A histidine sits in a short loop of the target, a DUF3081 domain-containing protein from Colwelliaceae, right beside a phenylalanine on a strand. Hydrophobic side chains from neighbouring strands and one face of a helix complete the site. The binder is a 126-residue nanobody that reaches this site with its CDR2 and CDR3 loops. All structures here are predicted, and the effect of each replacement is inferred from them rather than measured.

Target sequence: MQNSFDLKTCLMAYNKIIDYGEKDGEVYRLNGFSAWSDFDGYHCFIQYRTVLLTLMFHGKYALDYELKDDLTQFEKHLVKFVSH

Starting nanobody: QVQLQESGGGLVQAGGSLTLSCAVSGLTFSDYDMGWFRQAPGKEREFVAAIIVIFRGSYYTDSVKGRFTISRDNAKNTVFLQMNSLKPEDTAVYYCAALNLYDSFGSLDPEDYNYWGQGTQVTVSS

Computed backbone of the complex, before any changes:
């Protein structure tokens, strides 16, 4: 699972949401995705439904999800999102 | 192919200011984190300032916070380091460096950076 996760796609998605998304307070929203950063600027977040991806300094990341199927759907939607 | 060319170094008295520039060519500028590093005689190259694309932020080593400002002009493919309130301990060769954000991101470690300029000398006299 970890070896198939494409971090480059996540970075592209984050940039797309920030560049084209609708800002609602500190959160940007686009096509069911939400993205924001913390006040210190050391963490970036992408959320889709119940899945949260945290991008961290030094190229690290963390995933929070309830079900494995939710993560699989997150990955599917992410790939489609950056392709368009 | 990829070239980073620093300019703007020189001799300045303590308390003075300098602006360093780094002209970048041969890469897609928006895909790179940009950093300034410096090396004093007999010391290792150290981090000074960086612009990290994914975090949309600028980061500084503690000794230059409030005195130095990093910025970039994407239209000119140029990175700047505005250095104010210069001190003799700021004397060093200053290097511009670039890191492809898809190879690694958010790094302040010189060992992670892909491309380097030749450096520009900054000398601060007391």
């Amino acid at each position: 699972m970890q070896n198939s996760f494409d971090l480059k796609t996540c970075l592209m998605a984050y940039n797309k949401i920030i560049d084209y998304g609708e800002k609602d307070g500190e959160v940007y929203r686009l096509n069911g995705f939400s993205a924001w950063s913390d006040f210190d600027g050391y963490h970036c977040f992408i959320q889709y439904r119940t899945v949260l991806l945290t991008l961290m300094f030094h190229g690290k990341y963390a995933l929070d999800y309830e079900l494995k199927d939710d993560l699989t759907q997150f990955e599917k939607h992410l790939v489609k999102f950056v392709s368009h | 192919q990829v070239q980073l060319q620093e300019s703007g170094g020189g001799l300045v008295q303590a308390g003075g200011s300098l602006t360093l520039s780094c002209a970048v060519s041969g890469l897609t500028f928006s895909d790179y984190d940009m950093g300034w590093f410096r090396q004093a005689p007999g010391k290792e190259r150290e981090f000074v300032a960086a612009i990290i694309v994914i975090f949309r932020g600028s980061y500084y080593t503690d000794s230059v916070k409030g005195r130095f400002t990093i910025s970039r002009d994407n239209a000119k493919n140029t990175v700047f380091l505005q250095m104010n309130s210069l001190k003799p301990e700021d004397t060093a060769v200053y290097y511009c460096a670039a890191l492809n954000l898809y190879d690694s991101f958010g790094s302040l470690d010189p060992e992670d950076y892909n491309y380097w300029g030749q450096g520009t000398q900054v000398t601060v006299s007391s």

Numbering is sequential along each chain and follows no antibody scheme. Each trial modifies the running best, initially the starting nanobody.

## Trial 1: Y102E and L108F

The effect of Y102E with L108F is reduced predicted engagement relative to the running best. Beforehand, CDR3's Y102 lies against target K8 and L11, and its L108 against target F57. The variant cannot be placed reliably. Glutamate may cover the helix poorly, but the replacements are not separated, and both are dropped.

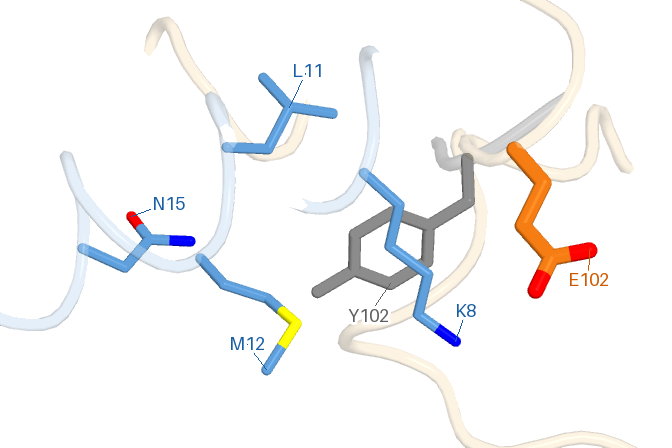
Y102E near target K8, L11, M12 and N15, with the old side chain gray, the new one orange and target residues blue. Throughout, dashed lines are the polar contacts of just the one model drawn; only those that persist from model to model count as bonds in the text.

## Trial 2: Y59L

The computed verdict on Y59L is essentially unchanged binding. This CDR2 position loses its hydrogen bond to the target's G41 backbone, keeps Y42 and F57, and adds F39. Extra hydrophobic contact may offset the lost bond. The binder retains Y59.

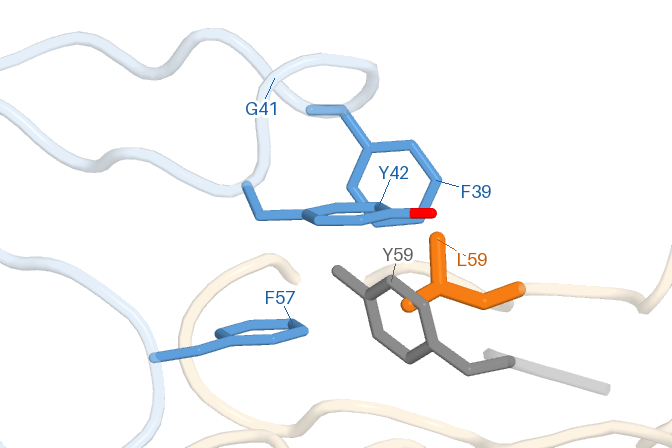
Y59L beside target F39, G41, Y42 and F57.

## Trial 3: F105L

In silico, F105L should raise affinity for the target. The CDR3 phenylalanine touches target L7, L11, L55 and G59, with backbone hydrogen bonds to H58 and G59. Leucine gives up those bonds and settles among target L11, C44, L55, M56 and F57, suggesting a better fit against the hydrophobic strands. F105L is carried forward.

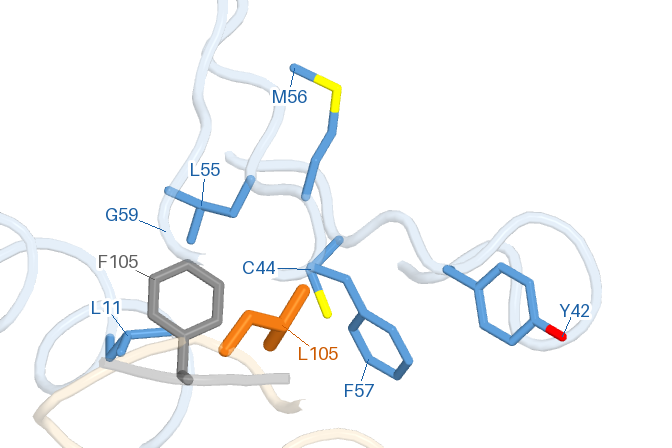
F105L among target L11, C44, L55, M56 and F57.

## Trial 4: Y102H and G106S

Two changes are made to the binder: Y102H and G106S. The predicted outcome is a large decline, with no dependable pose. In the running best, Y102 covers target K8, L11 and M12, while G106 bonds backbone to backbone with target H58. Histidine offers less hydrophobic surface and serine may crowd that bond, so either could be responsible. Neither is kept.

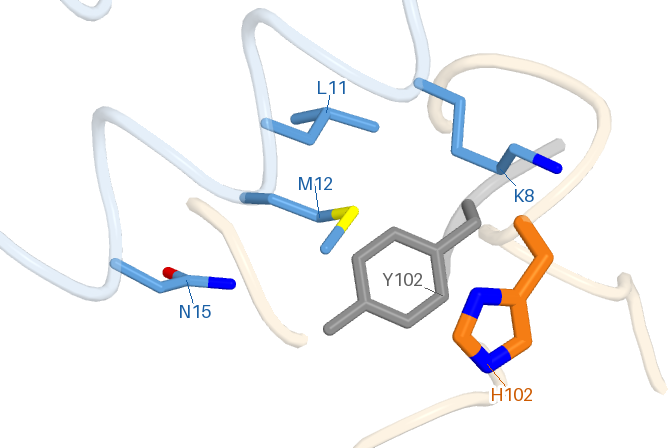
Y102H beside target K8, L11, M12 and N15.

## Trial 5: F55L and Y102M

With F55L and Y102M, modelled engagement falls far below the running best. Before the change, CDR2's F55 nestles among target S37, F39, Y42, H43, C44 and F57, and the binder's Y102 rests on the helix. Removing both rings leaves no trustworthy complex to show which loss matters, and the pair is discarded.

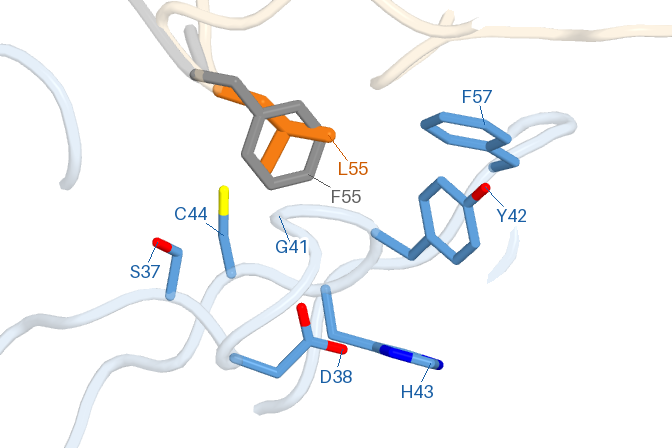
F55L near target S37, Y42, H43, C44 and F57.

## Trial 6: S104D and L105F

The verdict on S104D with L105F is sharply reduced predicted binding. Binder S104 had touched target H58, and L105 had occupied the hydrophobic patch; their replacements cannot be placed with confidence. Phenylalanine merely restores the starting residue, so a negative charge beside the target loop may add to the cost. Both are dropped.

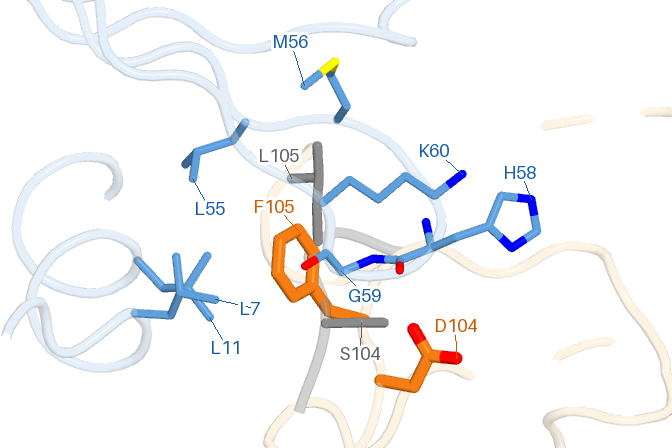
S104D and L105F near target L7, L11, L55, M56 and H58.

## Trial 7: R56K and S107D

In silico, R56K with S107D should greatly lower affinity. CDR2's R56 hydrogen-bonds to target N15, lies along I18 and forms a salt bridge with D19, whereas CDR3's S107 only grazes target H58. Lysine keeps the charge but lacks arginine's broad hydrogen-bonding group, and aspartate adds a charge near the loop. Without a reliable pose the cause stays open, and neither is kept.

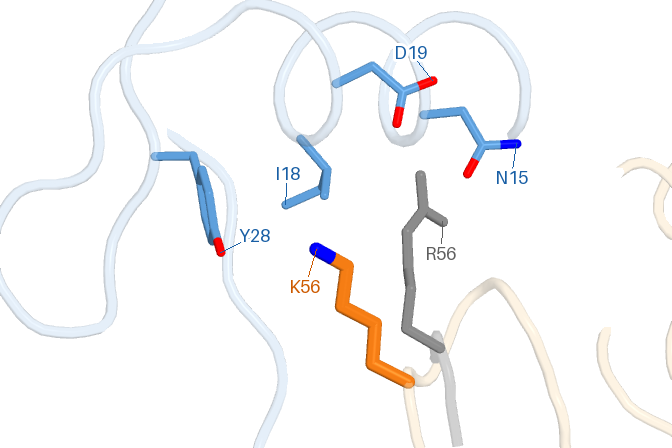
R56K beside target N15, I18, D19 and Y28.

## Trial 8: F55Q and L108F

The binder receives F55Q and L108F, and the expected outcome for binding is an improvement. Q55 trades broad aromatic packing for contact with target G41 and C44, including a hydrogen bond to the G41 backbone. F108 keeps leucine's contact with target F57, reaches Y42 and bonds through its backbone to H58. The new polar bonds, the larger ring or both may help. The pair joins F105L in the running best.

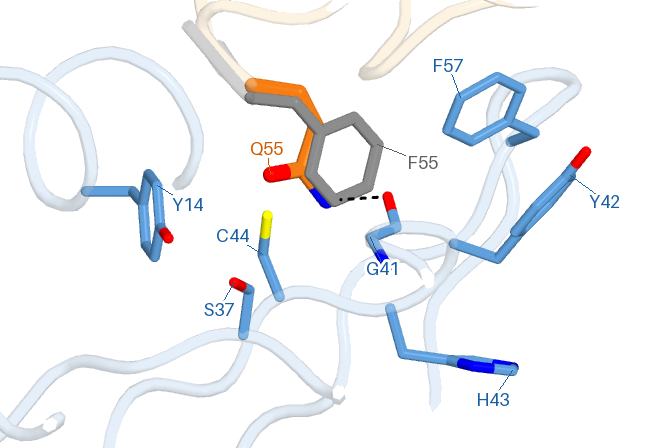
F55Q among target S37, G41, Y42, C44 and F57.

## Trial 9: D103R

The effect of D103R on predicted engagement is a reduction. The CDR3 aspartate only brushes target L7, L11 and G59, and arginine brushes L7 and L11. These faint contacts do not explain the decline. The binder keeps D103.

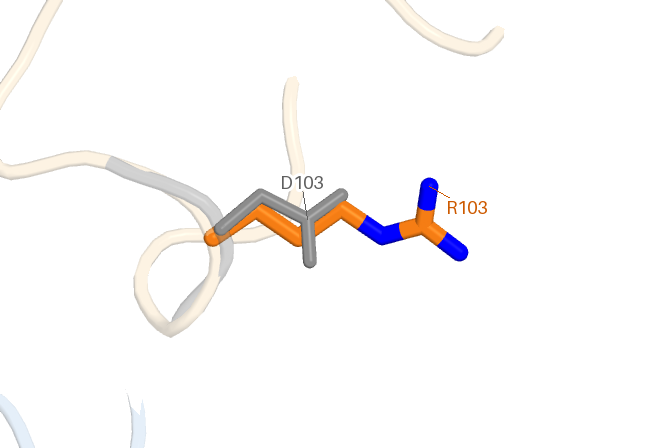
D103R, with no target residue close enough to be drawn.

## Trial 10: L101M

The modelled verdict on L101M is improved binding. Leucine at this CDR3 position skims target L11, and the longer, more flexible methionine skims N15 as well. So little contact hardly accounts for the gain. L101M is carried forward.

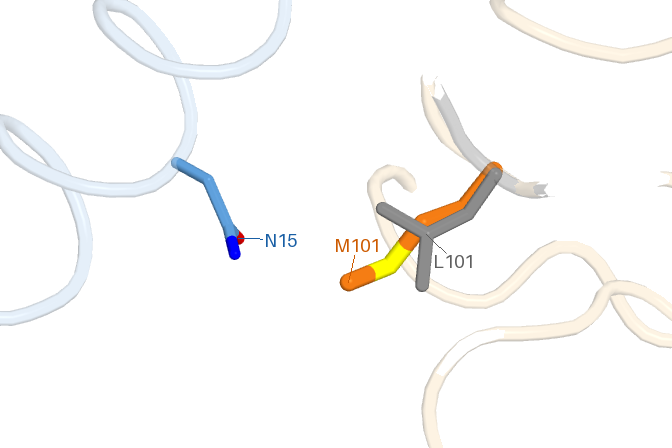
L101M near target N15.

## Trial 11: L105F

In silico, L105F should leave affinity about the same. Phenylalanine keeps leucine's partners, adds target H43 and makes a backbone bond with H58, while hydrogen bonds elsewhere rearrange. Unlike in the starting design, the ring now reaches target C44, M56 and F57, so occupying this patch may matter more than which side chain does it. L105 stays.

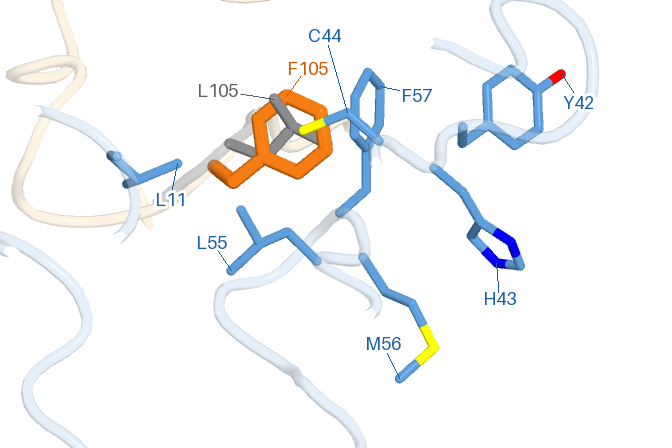
L105F among target L11, H43, C44, L55, M56 and F57.

## Trial 12: G106I

A change is made to CDR3: G106I. The predicted outcome is a steep decline, and no credible pose emerges. Glycine pairs its backbone with that of target H58, a close approach that a bulky, branched side chain probably obstructs. G106 is retained.

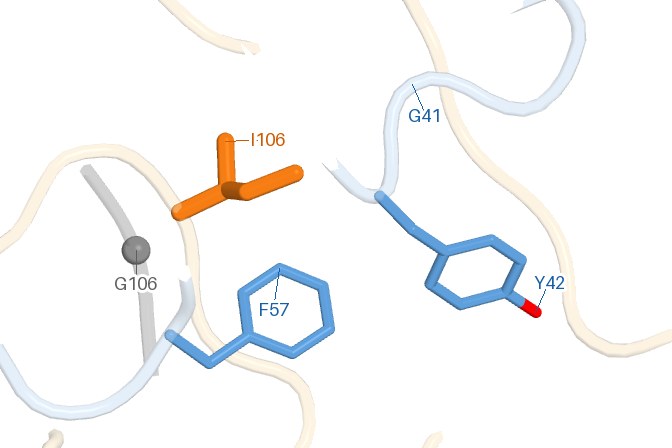
G106I beside target G41, Y42 and F57.

## Trial 13: Y102F

With Y102F, computed engagement is comparable to the running best. Phenylalanine still covers target K8, L11 and M12, and simply touches N15 where tyrosine hydrogen-bonds to it. The hydroxyl therefore seems dispensable as long as the ring remains. Y102 stays.

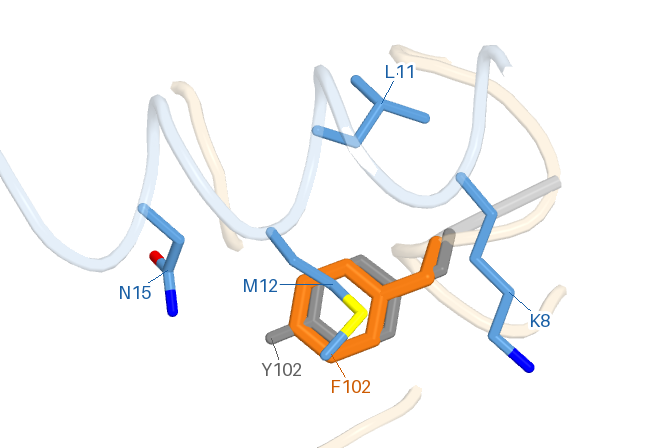
Y102F against target K8, L11, M12 and N15.

## Trial 14: S107G

The verdict on S107G is much weaker predicted binding. In the running best, serine rests against target H58 and hydrogen-bonds to it; glycine merely grazes F57. Binder D109 and D112 take up contact with target H58, while CDR2's I52 and Y59 lose target F57. Serine may thus help seat both binder loops, and it is kept.

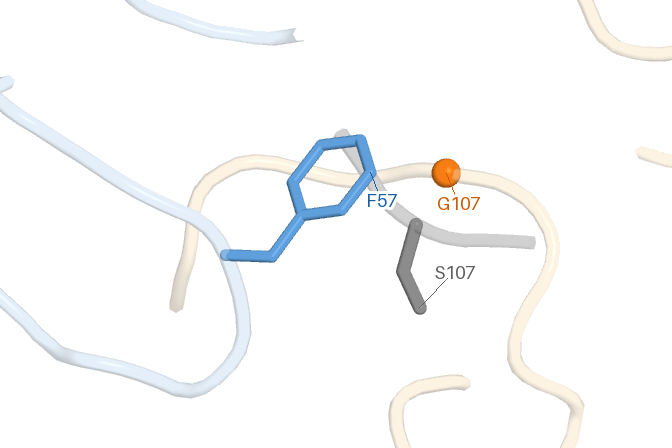
S107G near target F57, with the old binder laid onto the new pose.

## Trial 15: I54F

In silico, I54F should lower affinity. The CDR2 isoleucine sits against target L11 and Y14, and phenylalanine extends to N15. Meanwhile binder R56 loses its hydrogen bond to N15 and its salt bridge with target D19, suggesting that the larger ring displaces it. I54 remains.

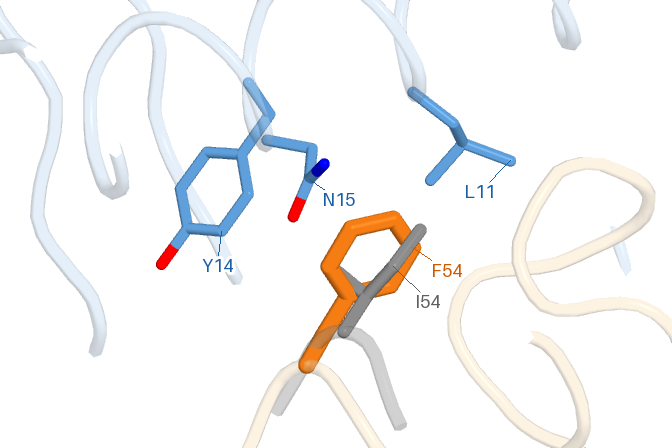
I54F beside target L11, Y14 and N15.

## Trial 16: S107L

The binder receives S107L, and the modelled outcome is a large decline with no reliable placement. Leucine's side chain cannot reproduce serine's hydrogen bond to target H58. Since glycine also fares badly, the position appears to suit a small polar group. S107 stays.

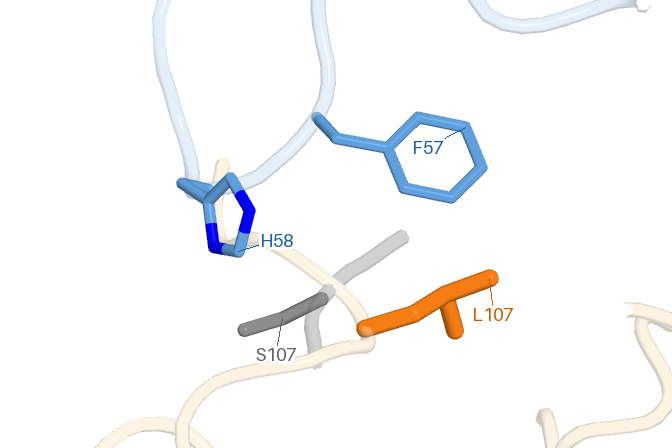
S107L near target F57 and H58, with the variant laid onto the earlier design's pose.

## Trial 17: S104R and N114E

The effect of S104R with N114E, both in CDR3, is improved predicted engagement. Serine's hydrogen bonds to the backbone of target H58 and G59 give way to arginine lying against H58. Binder Q55 also shifts, leaving target G41 to bond with S37 and touch F39 and F57. Position 114 makes no steady target contact before or after, but neither replacement is tested alone, so the gain belongs to the pair. Both are kept.

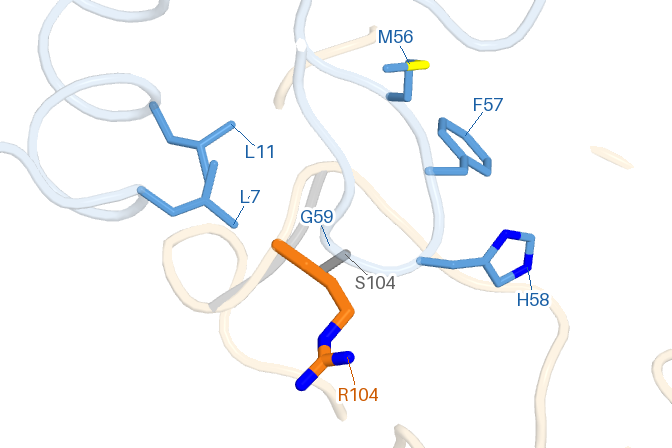
S104R near target L7, L11, F57, H58 and G59.

## The resulting design

The best design overall carries F55Q, L101M, S104R, F105L, L108F and N114E. It has a confidently modelled interface and is predicted to bind far better than the start.

Final sequence: QVQLQESGGGLVQAGGSLTLSCAVSGLTFSDYDMGWFRQAPGKEREFVAAIIVIQRGSYYTDSVKGRFTISRDNAKNTVFLQMNSLKPEDTAVYYCAALNMYDRLGSFDPEDYEYWGQGTQVTVSS

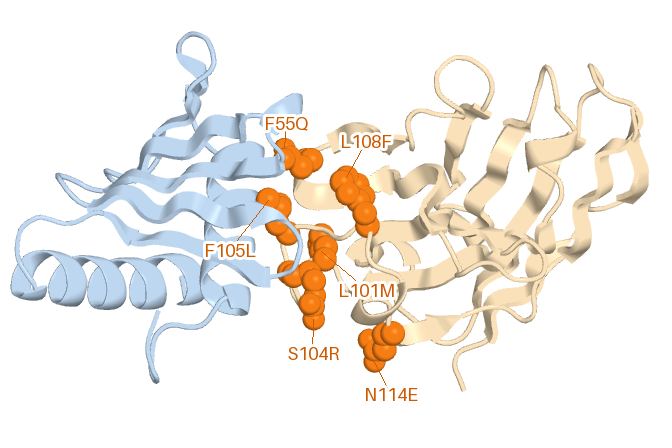
The whole final complex, with the target pale blue, the binder pale orange and side chains that differ from the start as orange spheres.

## What this target wants

Along the target's strands, the predictions favor hydrophobic cover. Leucine at binder position 105 fills the patch around target C44, L55 and M56, and phenylalanine matches it in a later background. Binder Y59 and F108 cover target Y42 and F57, with leucine tolerated at 59. Glutamine is favored at binder position 55 when paired with F108.

Against the helix, they favor isoleucine at binder position 54, tyrosine or phenylalanine at 102, and R56 free to reach target N15 and D19. Beside target H58, they favor glycine at 106 and a hydrogen-bonding serine at 107. Binder M101 and the R104/E114 pair help for less evident reasons.

The predictions argue against bulk at 54 or 106, glycine or leucine at 107, and arginine at 103. Acidic residues at 102, 104 and 107 also warrant caution, though each appears only alongside another replacement.